Engineer: The target is catechol O-methyltransferase from Pinidae: MFPQILSRLWSYFVFLCSKKARLTGQSPDGREIALLQYVLKNAEKGNAEAVLGAIDDYTRRVWLMNIGKEAGSILESAVQRCNPRLALELGTYCGYSAIKIASKMAKPESKLISLEMNPANCNVAKAMKEHAGHATKVEIVEGTLSDSLEELCEILEDEGVPYFDFIFMDHSKQSYLSDFMLLKERGMIGKGTVIVANNVGMDFFNYLRINLEELETEEHKCSAEYLSLLPSTVTVSTYKADLPIFIST

The starting binder is this nanobody, numbered sequentially along its chain: QVQLQESGGGLVQPGGSLRLSCAASGFFFFHYIMSWVRQAPGEGREWVSDITPSGSEAFYADSVKGRFTIARDNVKNTLYLLMDSLKSDDTAVYYCARSKTTKRTRDLSDLDHWGQGTQVTVSS

Predicted complex (target, then binder):
Amino acid sequence: MFPQILSRLWSYFVFLCSKKARLTGQSPDGREIALLQYVLKNAEKGNAEAVLGAIDDYTRRVWLMNIGKEAGSILESAVQRCNPRLALELGTYCGYSAIKIASKMAKPESKLISLEMNPANCNVAKAMKEHAGHATKVEIVEGTLSDSLEELCEILEDEGVPYFDFIFMDHSKQSYLSDFMLLKERGMIGKGTVIVANNVGMDFFNYLRINLEELETEEHKCSAEYLSLLPSTVTVSTYKADLPIFIST
Amino acid sequence: QVQLQESGGGLVQPGGSLRLSCAASGFFFFHYIMSWVRQAPGEGREWVSDITPSGSEAFYADSVKGRFTIARDNVKNTLYLLMDSLKSDDTAVYYCARSKTTKRTRDLSDLDHWGQGTQVTVSS
């Protein structure tokens, strides 16, 4: 345990010192690929819990941008309560939370669409979800939300679903509010949509607290994790507003 | 399966008003930019107006600005064009169309589904 903590601290320091890694989400030492290799070797193919366990085991000695245990438990609980037909994740990374979400989706033909802007992370996540037995349940889309709007419209039409039941935000927290507004403008959030925001930023957090007629929000304070120096907040919100109506006077 | 059905056209005197409607079905109307396009006798198709999916913004050709109003009802899946101060130059078949792009454009090639059109005639 203690030597693994030192190794993890060092790997976090390496990540922090890399401007490219902080901008792209791809670490300079190839840890994302190394994680995939470790999972392929140490987890039974088709066993999502084994994959998640192997990722957890690897992260004891190597820091990764994965969701923490406390926030992950809140996310899983929110997925189970919502029981979504079609879910959207913003920020795939290596696919850890995508596998957590997909494994808790119980409806027949339920699907998670997960957006990742970094091509190398997309490739890792595609292999990760396939090994976890979620090859068809999780679809990785390369791009930001704004890059992906046309593809998302096509997916909603193809699935016969008017908007996403569940949205998980775990990308750049500076983008949470603008991406929420973009989803709302495009009619991709509707009454009953559950929105989980990991490590919520000030601007989106203030929006949620002010707009109580639009959103009903649970706030979950998560303790500082070992290598995280700051506590974080996970929000679980339910969208309450009807679809927009614009009628000329 | 995508269907757009215009109605509300007719014969009107100059200075008169009409309200066009377009009933949409077979798709999730509220995801799409919707447009009105017109075609006068012997002429090409002319973009008239479009409106964002939420209805938050509406845009008009200079020839109709201030006289026409585009609107949408995302509960009833209906697009509207309210036409006031009609002129003889407004005589045309009016089409409802759906944009295939998620960005606003005046390019008619971005319109992937069209209604059958409704005739508007402004006669003196």

Analyst: Every structure and binding outcome here is a model's prediction, not a measurement.

Engineer: Do the binder edits Phe30 to Gln and Thr101 to Lys give the target a stronger partner?

Analyst: Yes, a stronger one is predicted, and this design becomes the parent for further edits. In CDR1, Phe30 rests against the target's Pro162, Gly187 and Leu243. Gln30 stays against Gly187 and hydrogen-bonds to the Pro162 backbone, which may suit a polar neighbour. Position 101, in CDR3, only grazes the target either way. Neither edit can be credited alone.

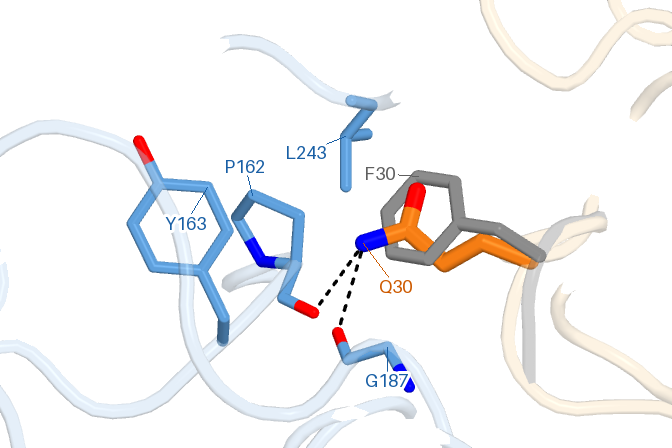
Phe30 to Gln, with the old side chain gray, the new one orange, and target Pro162, Tyr163, Gly187 and Leu243 blue. The close-ups each come from a single predicted structure, whose polar contacts are dashed; the discussion ignores those that don't recur across predictions.

Engineer: Does His31 to Asn with Ser54 to Gly favour binding or disfavour it?

Analyst: Neither, the prediction suggests, so the parent stays. Asn31 gives up histidine's packing against target Cys153, Leu156, Gly187 and Met188 but adds a hydrogen bond to the Gly187 backbone. In CDR2, Gly54 loses serine's side-chain bond to target Glu185 while keeping the backbone bonds.

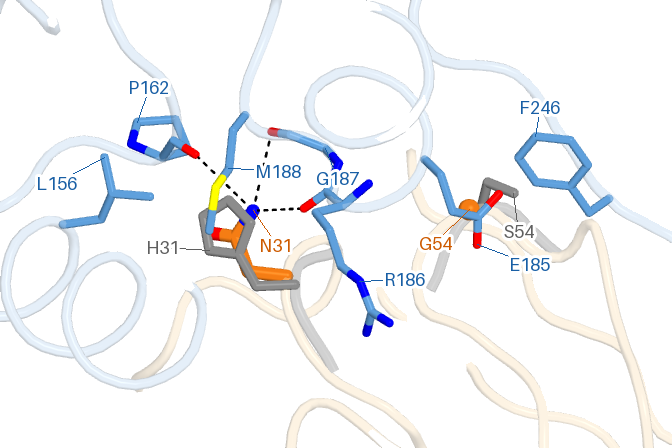
His31 to Asn and Ser54 to Gly, near target Pro162, Glu185, Arg186 and Gly187.

Engineer: With Ser56 to Gly and Thr102 to Pro, is the binder tighter or looser?

Analyst: Neither; predicted affinity matches the parent's, and the edits are dropped. Gly56 loses a hydrogen bond to target Glu185. Pro102 still leans on target Leu149 and Glu150 and keeps the backbone bond to Arg186, which may be enough.

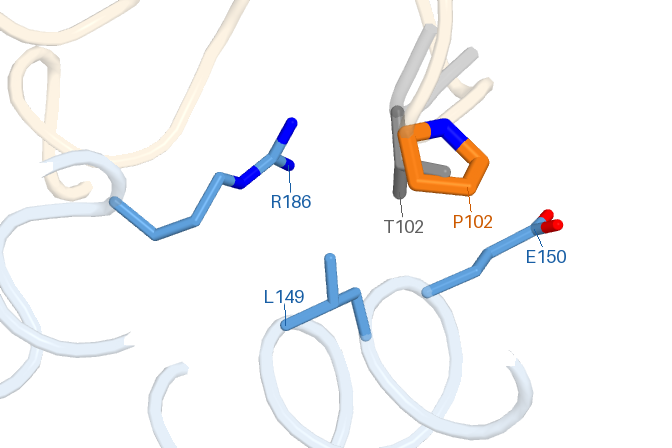
Thr102 to Pro, beside target Leu149, Glu150 and Arg186.

Engineer: Do Gly55 to Trp and Ser56 to Asn bring a gain in affinity?

Analyst: No, they reduce predicted affinity and are not kept. Trp55 reaches target Pro244, but position 56 and the neighbouring Ser54 both lose hydrogen bonds to target Glu185. The added bulk may shift this CDR2 turn.

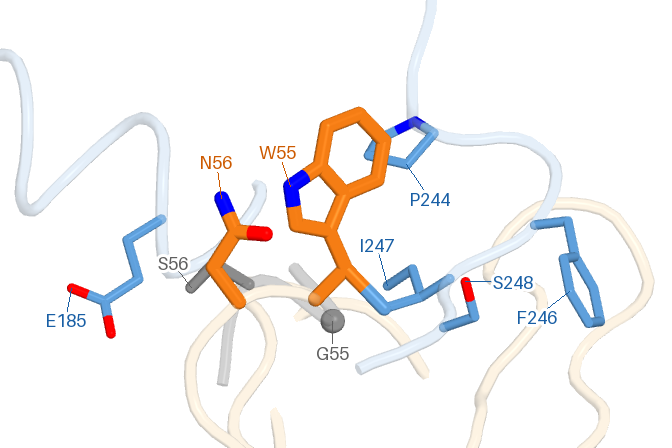
Gly55 to Trp and Ser56 to Asn, with target Glu185, Pro244, Phe246 and Ile247.

Engineer: Does a design with Tyr32 to Arg and Gly55 to Val show enhanced affinity?

Analyst: No, computed affinity is greatly diminished, and the parent stands. Arg32 replaces a hydrogen bond to target Glu157 with a salt bridge, and Val55 presses against Glu185. Meanwhile, binder His31 loses contact with target Met188, and the hydrogen bonds of His31 and Ser54 rearrange. Those disturbances may outweigh the charge pairing.

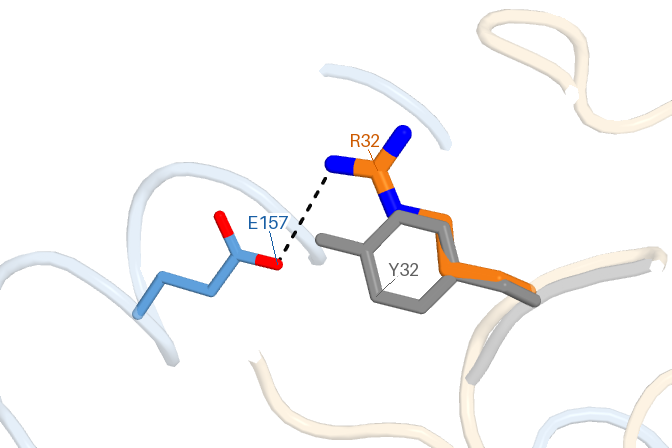
Tyr32 to Arg, beside target Glu157.

Engineer: Is Phe28 to Trp with Ser56 to Asp deleterious to binding?

Analyst: Yes, deleterious in the model, so both are discarded. Trp28 keeps phenylalanine's contacts and adds hydrogen bonds to the target backbone at Leu156 and Val161. Asp56, however, puts a negative charge beside target Glu185, where serine offers a hydrogen bond. Repulsion is a plausible cause.

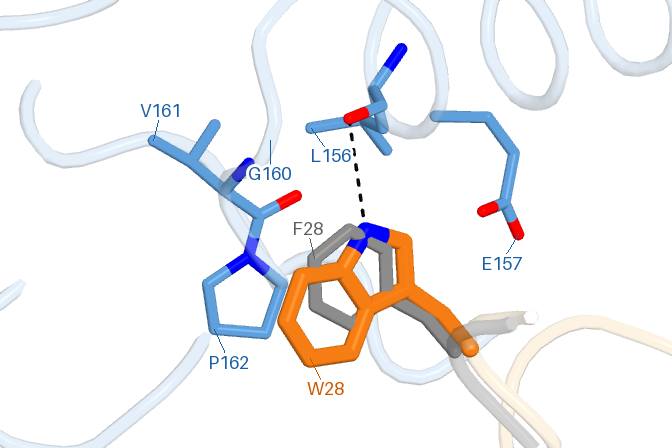
Phe28 to Trp, among target Leu156, Glu157, Gly160, Val161 and Pro162.

Engineer: Does His31 to Asn with Thr102 to Ser make a stronger partner than the parent?

Analyst: Yes, a stronger one by prediction, and it becomes the parent. Asn31 trades ring packing for an amide that bonds to the target backbone at Gly187 as well as Pro162 and Arg186. Ser102 stays against target Leu149 and Glu150, with a backbone bond to Glu150. Binder Gln30 shifts from target Pro162 and Gly187 toward Leu243, and framework Ala71 and Tyr80 meet target Phe246. The gain belongs to the pair.

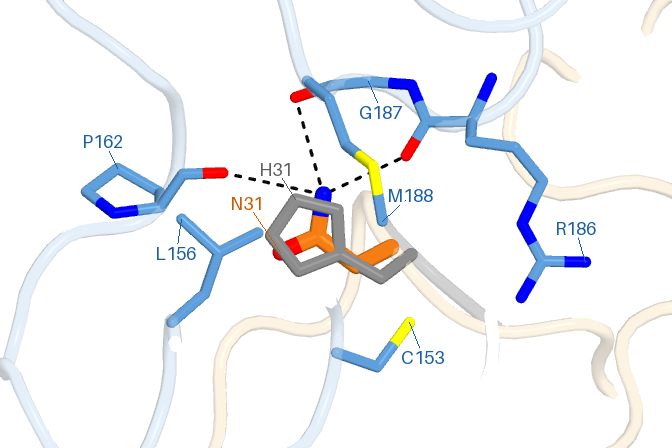
His31 to Asn, among target Cys153, Leu156, Pro162, Arg186, Gly187 and Met188.

Engineer: Do Thr52 to Arg and Pro53 to Glu favour binding or disfavour it?

Analyst: They strongly disfavour predicted binding and are left behind. In the parent, Thr52 hydrogen-bonds to target Glu185, and Pro53 nestles against Glu185 and Arg186. Long, charged side chains may not fit there, but the model cannot place this design reliably, so its contacts are unknown.

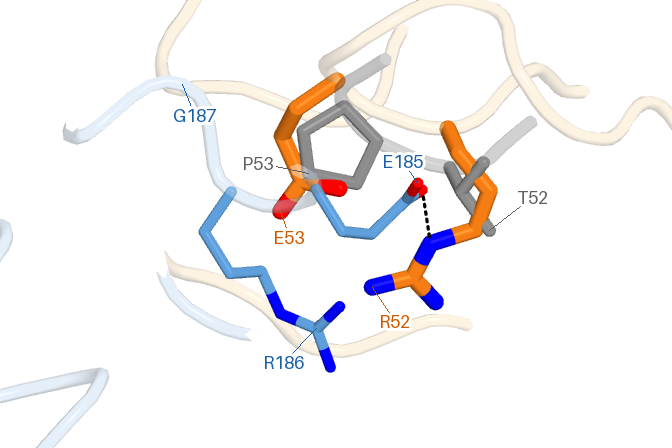
Thr52 to Arg and Pro53 to Glu, with target Glu185, Arg186 and Gly187.

Engineer: Is the design with Phe27 to Tyr and Thr105 to Ser a tighter or a looser binder?

Analyst: Tighter, as modelled, and both edits carry forward. Either ring at 27 only brushes target Glu157, and position 105 has no lasting contact. Binder Ala71 and Tyr80 lose their packing with target Phe246. The contacts do not explain this gain.

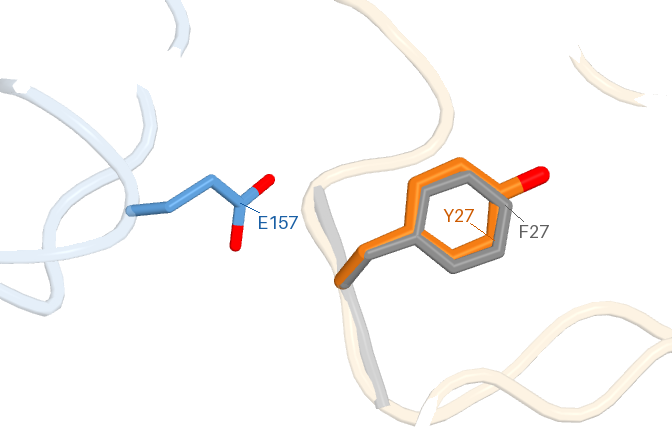
Phe27 to Tyr, near target Glu157.

Engineer: Does reverting Tyr27 to Phe, together with Ser54 to Gly, gain affinity?

Analyst: No, predicted affinity is about unchanged, so the parent remains. Position 27 stays at the fringe, and Gly54 holds target Glu185 through its backbone. This suggests that neither hydroxyl matters much.

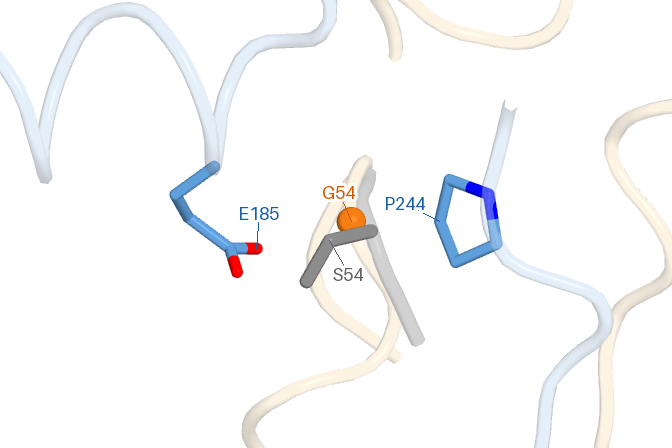
Ser54 to Gly, beside target Glu185 and Pro244.

Engineer: Do Phe28 to Tyr and Ser54 to Phe enhance affinity over the parent?

Analyst: No, expected affinity is sharply diminished, and neither is kept. Tyr28 retains the ring's packing and adds bonds to the target backbone at Gly160 and Val161. Phe54 spreads across target Lys184, Glu185, Leu243 and Pro244 but loses part of serine's hydrogen bonding to Glu185. Extra surface contact seems a poor substitute for a compact turn.

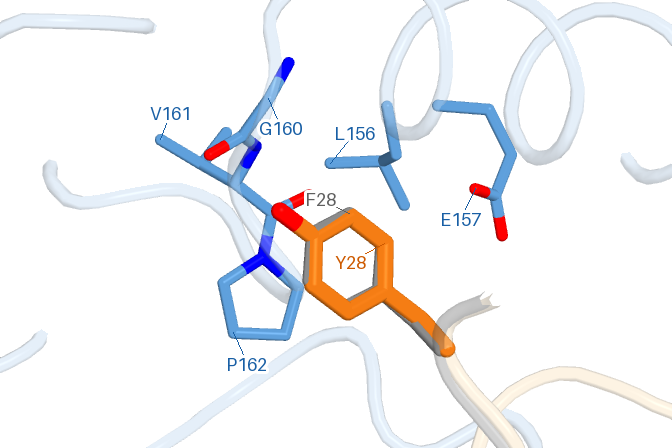
Phe28 to Tyr, among target Leu156, Glu157, Gly160, Val161 and Pro162.

Engineer: Is Ser54 to Gly with Glu57 to Gly deleterious?

Analyst: No, it is predicted to be neutral, and the parent is unchanged. Gly54 again preserves the backbone bonds to target Glu185, while position 57 makes no persistent contact before or after.

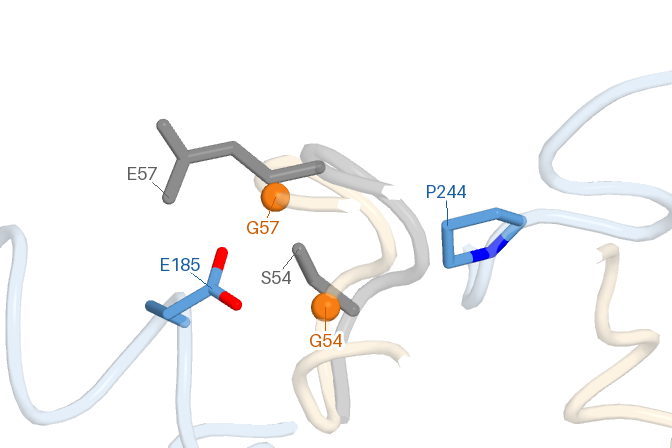
Ser54 to Gly and Glu57 to Gly, with target Glu185 and Pro244.

Engineer: Would Gln30 to Gly with Gly55 to Ala give the target a stronger partner?

Analyst: No, a much weaker one is predicted, so the parent stays. Gln30 bonds to the target's Gly187 backbone and lies against Leu243; glycine loses both interactions. Ala55 adds no stable contact. Every design replacing Gly55 so far fares worse, so the turn may need glycine's flexibility, though that edit never comes alone.

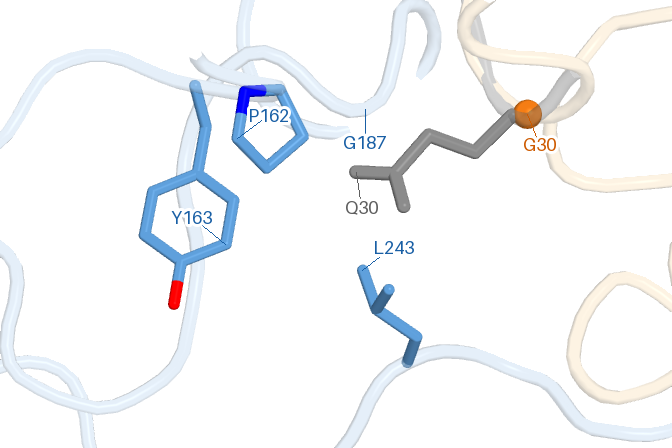
Gln30 to Gly, near target Pro162, Tyr163, Gly187 and Leu243.

Engineer: Is binding favoured or disfavoured by Ile33 to Gln and Pro53 to Tyr?

Analyst: Heavily disfavoured in the prediction, and both are dropped. Gln33 loses a faint contact with target Arg186. Tyr53 keeps proline's packing and adds a backbone bond to target Glu185. However, binder Phe28 loses target Leu156, and Gln30 and Asn31 lose bonds to the target backbone. The larger ring may lever CDR1 out of place.

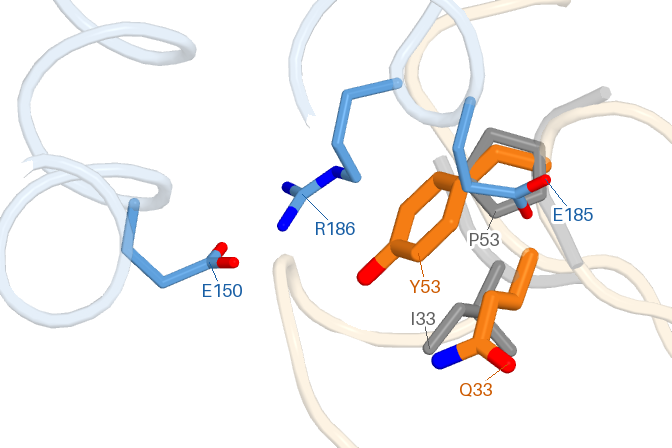
Ile33 to Gln and Pro53 to Tyr, with target Glu150, Glu185 and Arg186.

Engineer: Relative to the parent, do Gln30 to His and Ser54 to Lys make binding tighter or looser?

Analyst: Far looser, as computed, so the parent holds. His30 adds contacts with target Pro162 and Gly187, but binder Asn31 loses its bond to Pro162. Lys54 lies along target Lys184 and Glu185 with none of serine's hydrogen bonds. A positive charge apparently cannot replace them.

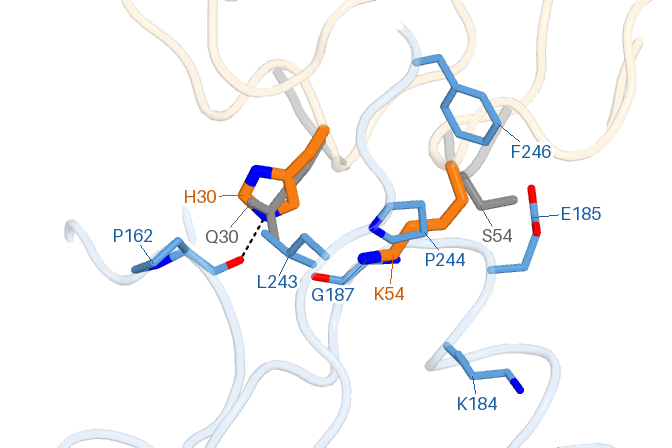
Gln30 to His and Ser54 to Lys, with target Pro162, Lys184, Glu185, Gly187 and Leu243.

Engineer: Is Tyr32 to Ser with Ser102 to Thr a gain-of-affinity pair?

Analyst: No, it reduces predicted affinity greatly and is set aside. The parent's Tyr32 contacts target Cys153 and hydrogen-bonds to Glu157, while Ser102 sits against Leu149 and Glu150. The new design has no trustworthy placement. Since earlier parents tolerate Thr102, losing the tyrosine is the likelier cause.

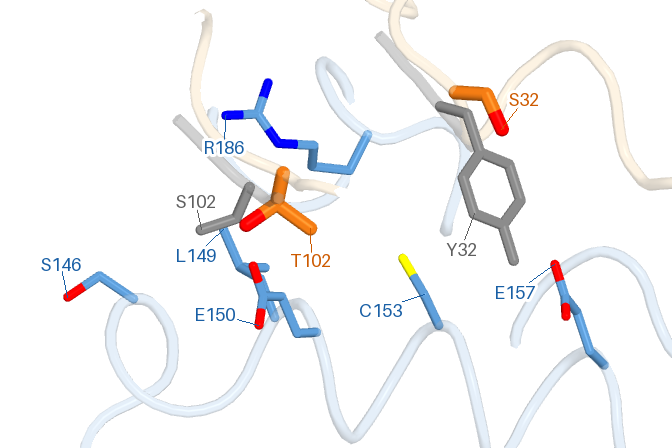
Tyr32 to Ser and Ser102 to Thr, with target Leu149, Glu150, Cys153, Glu157 and Arg186.

Engineer: Is Asn31 to His with Ala58 to Met deleterious to binding?

Analyst: Yes, it is predicted to be deleterious, and neither edit is retained. His31 recovers its packing but loses the bond to the target's Gly187 backbone, while Met58 only skims target Thr249. This hints that Asn31 suits the present parent, without isolating it.

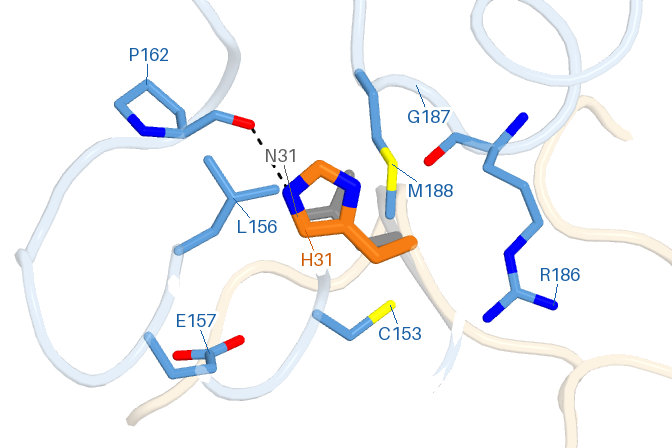
Asn31 to His, among target Cys153, Leu156, Pro162, Arg186, Gly187 and Met188.

Engineer: Which design is best overall?

Analyst: The one carrying Phe27 to Tyr, Phe30 to Gln, His31 to Asn, Thr101 to Lys, Thr102 to Ser and Thr105 to Ser. It is predicted to bind far better than the start, with a confidently modelled interface: QVQLQESGGGLVQPGGSLRLSCAASGYFFQNYIMSWVRQAPGEGREWVSDITPSGSEAFYADSVKGRFTIARDNVKNTLYLLMDSLKSDDTAVYYCARSKKSKRSRDLSDLDHWGQGTQVTVSS

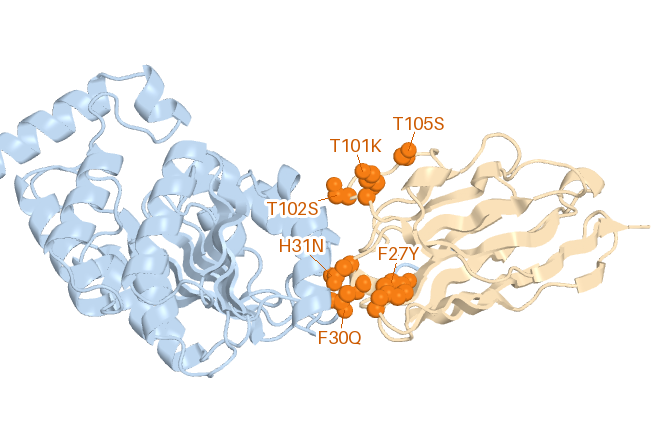
The whole final complex, with the target pale blue, the binder pale orange and side chains that differ from the start as orange spheres.

Engineer: What does this target want from a binder?

Analyst: Because the edits come in pairs, single-position preferences are inferences. In CDR1, the predictions favour aromatic Phe28 against the target's stretch from Leu156 to Pro162, and Tyr32 against Cys153 and Glu157. Between them, they favour amides, Gln30 and Asn31, bonding to the target backbone around Pro162, Arg186 and Gly187.

In CDR2, they favour a compact turn around target Glu185: Thr52, Pro53, Gly55, and serine or glycine at 54 and 56. In CDR3, a small residue such as Ser102 suits target Leu149 and Glu150. The binder's framework also contributes, with Arg72 pairing backbones with target Phe246, and Asp73 and Val75 against Ile245.

The predictions argue against bulk or charge in the CDR2 turn, stripping the side chain from 30, and replacing Tyr32. Designs that gain contacts often fare worse when existing hydrogen bonds are disturbed, especially those to target Glu185.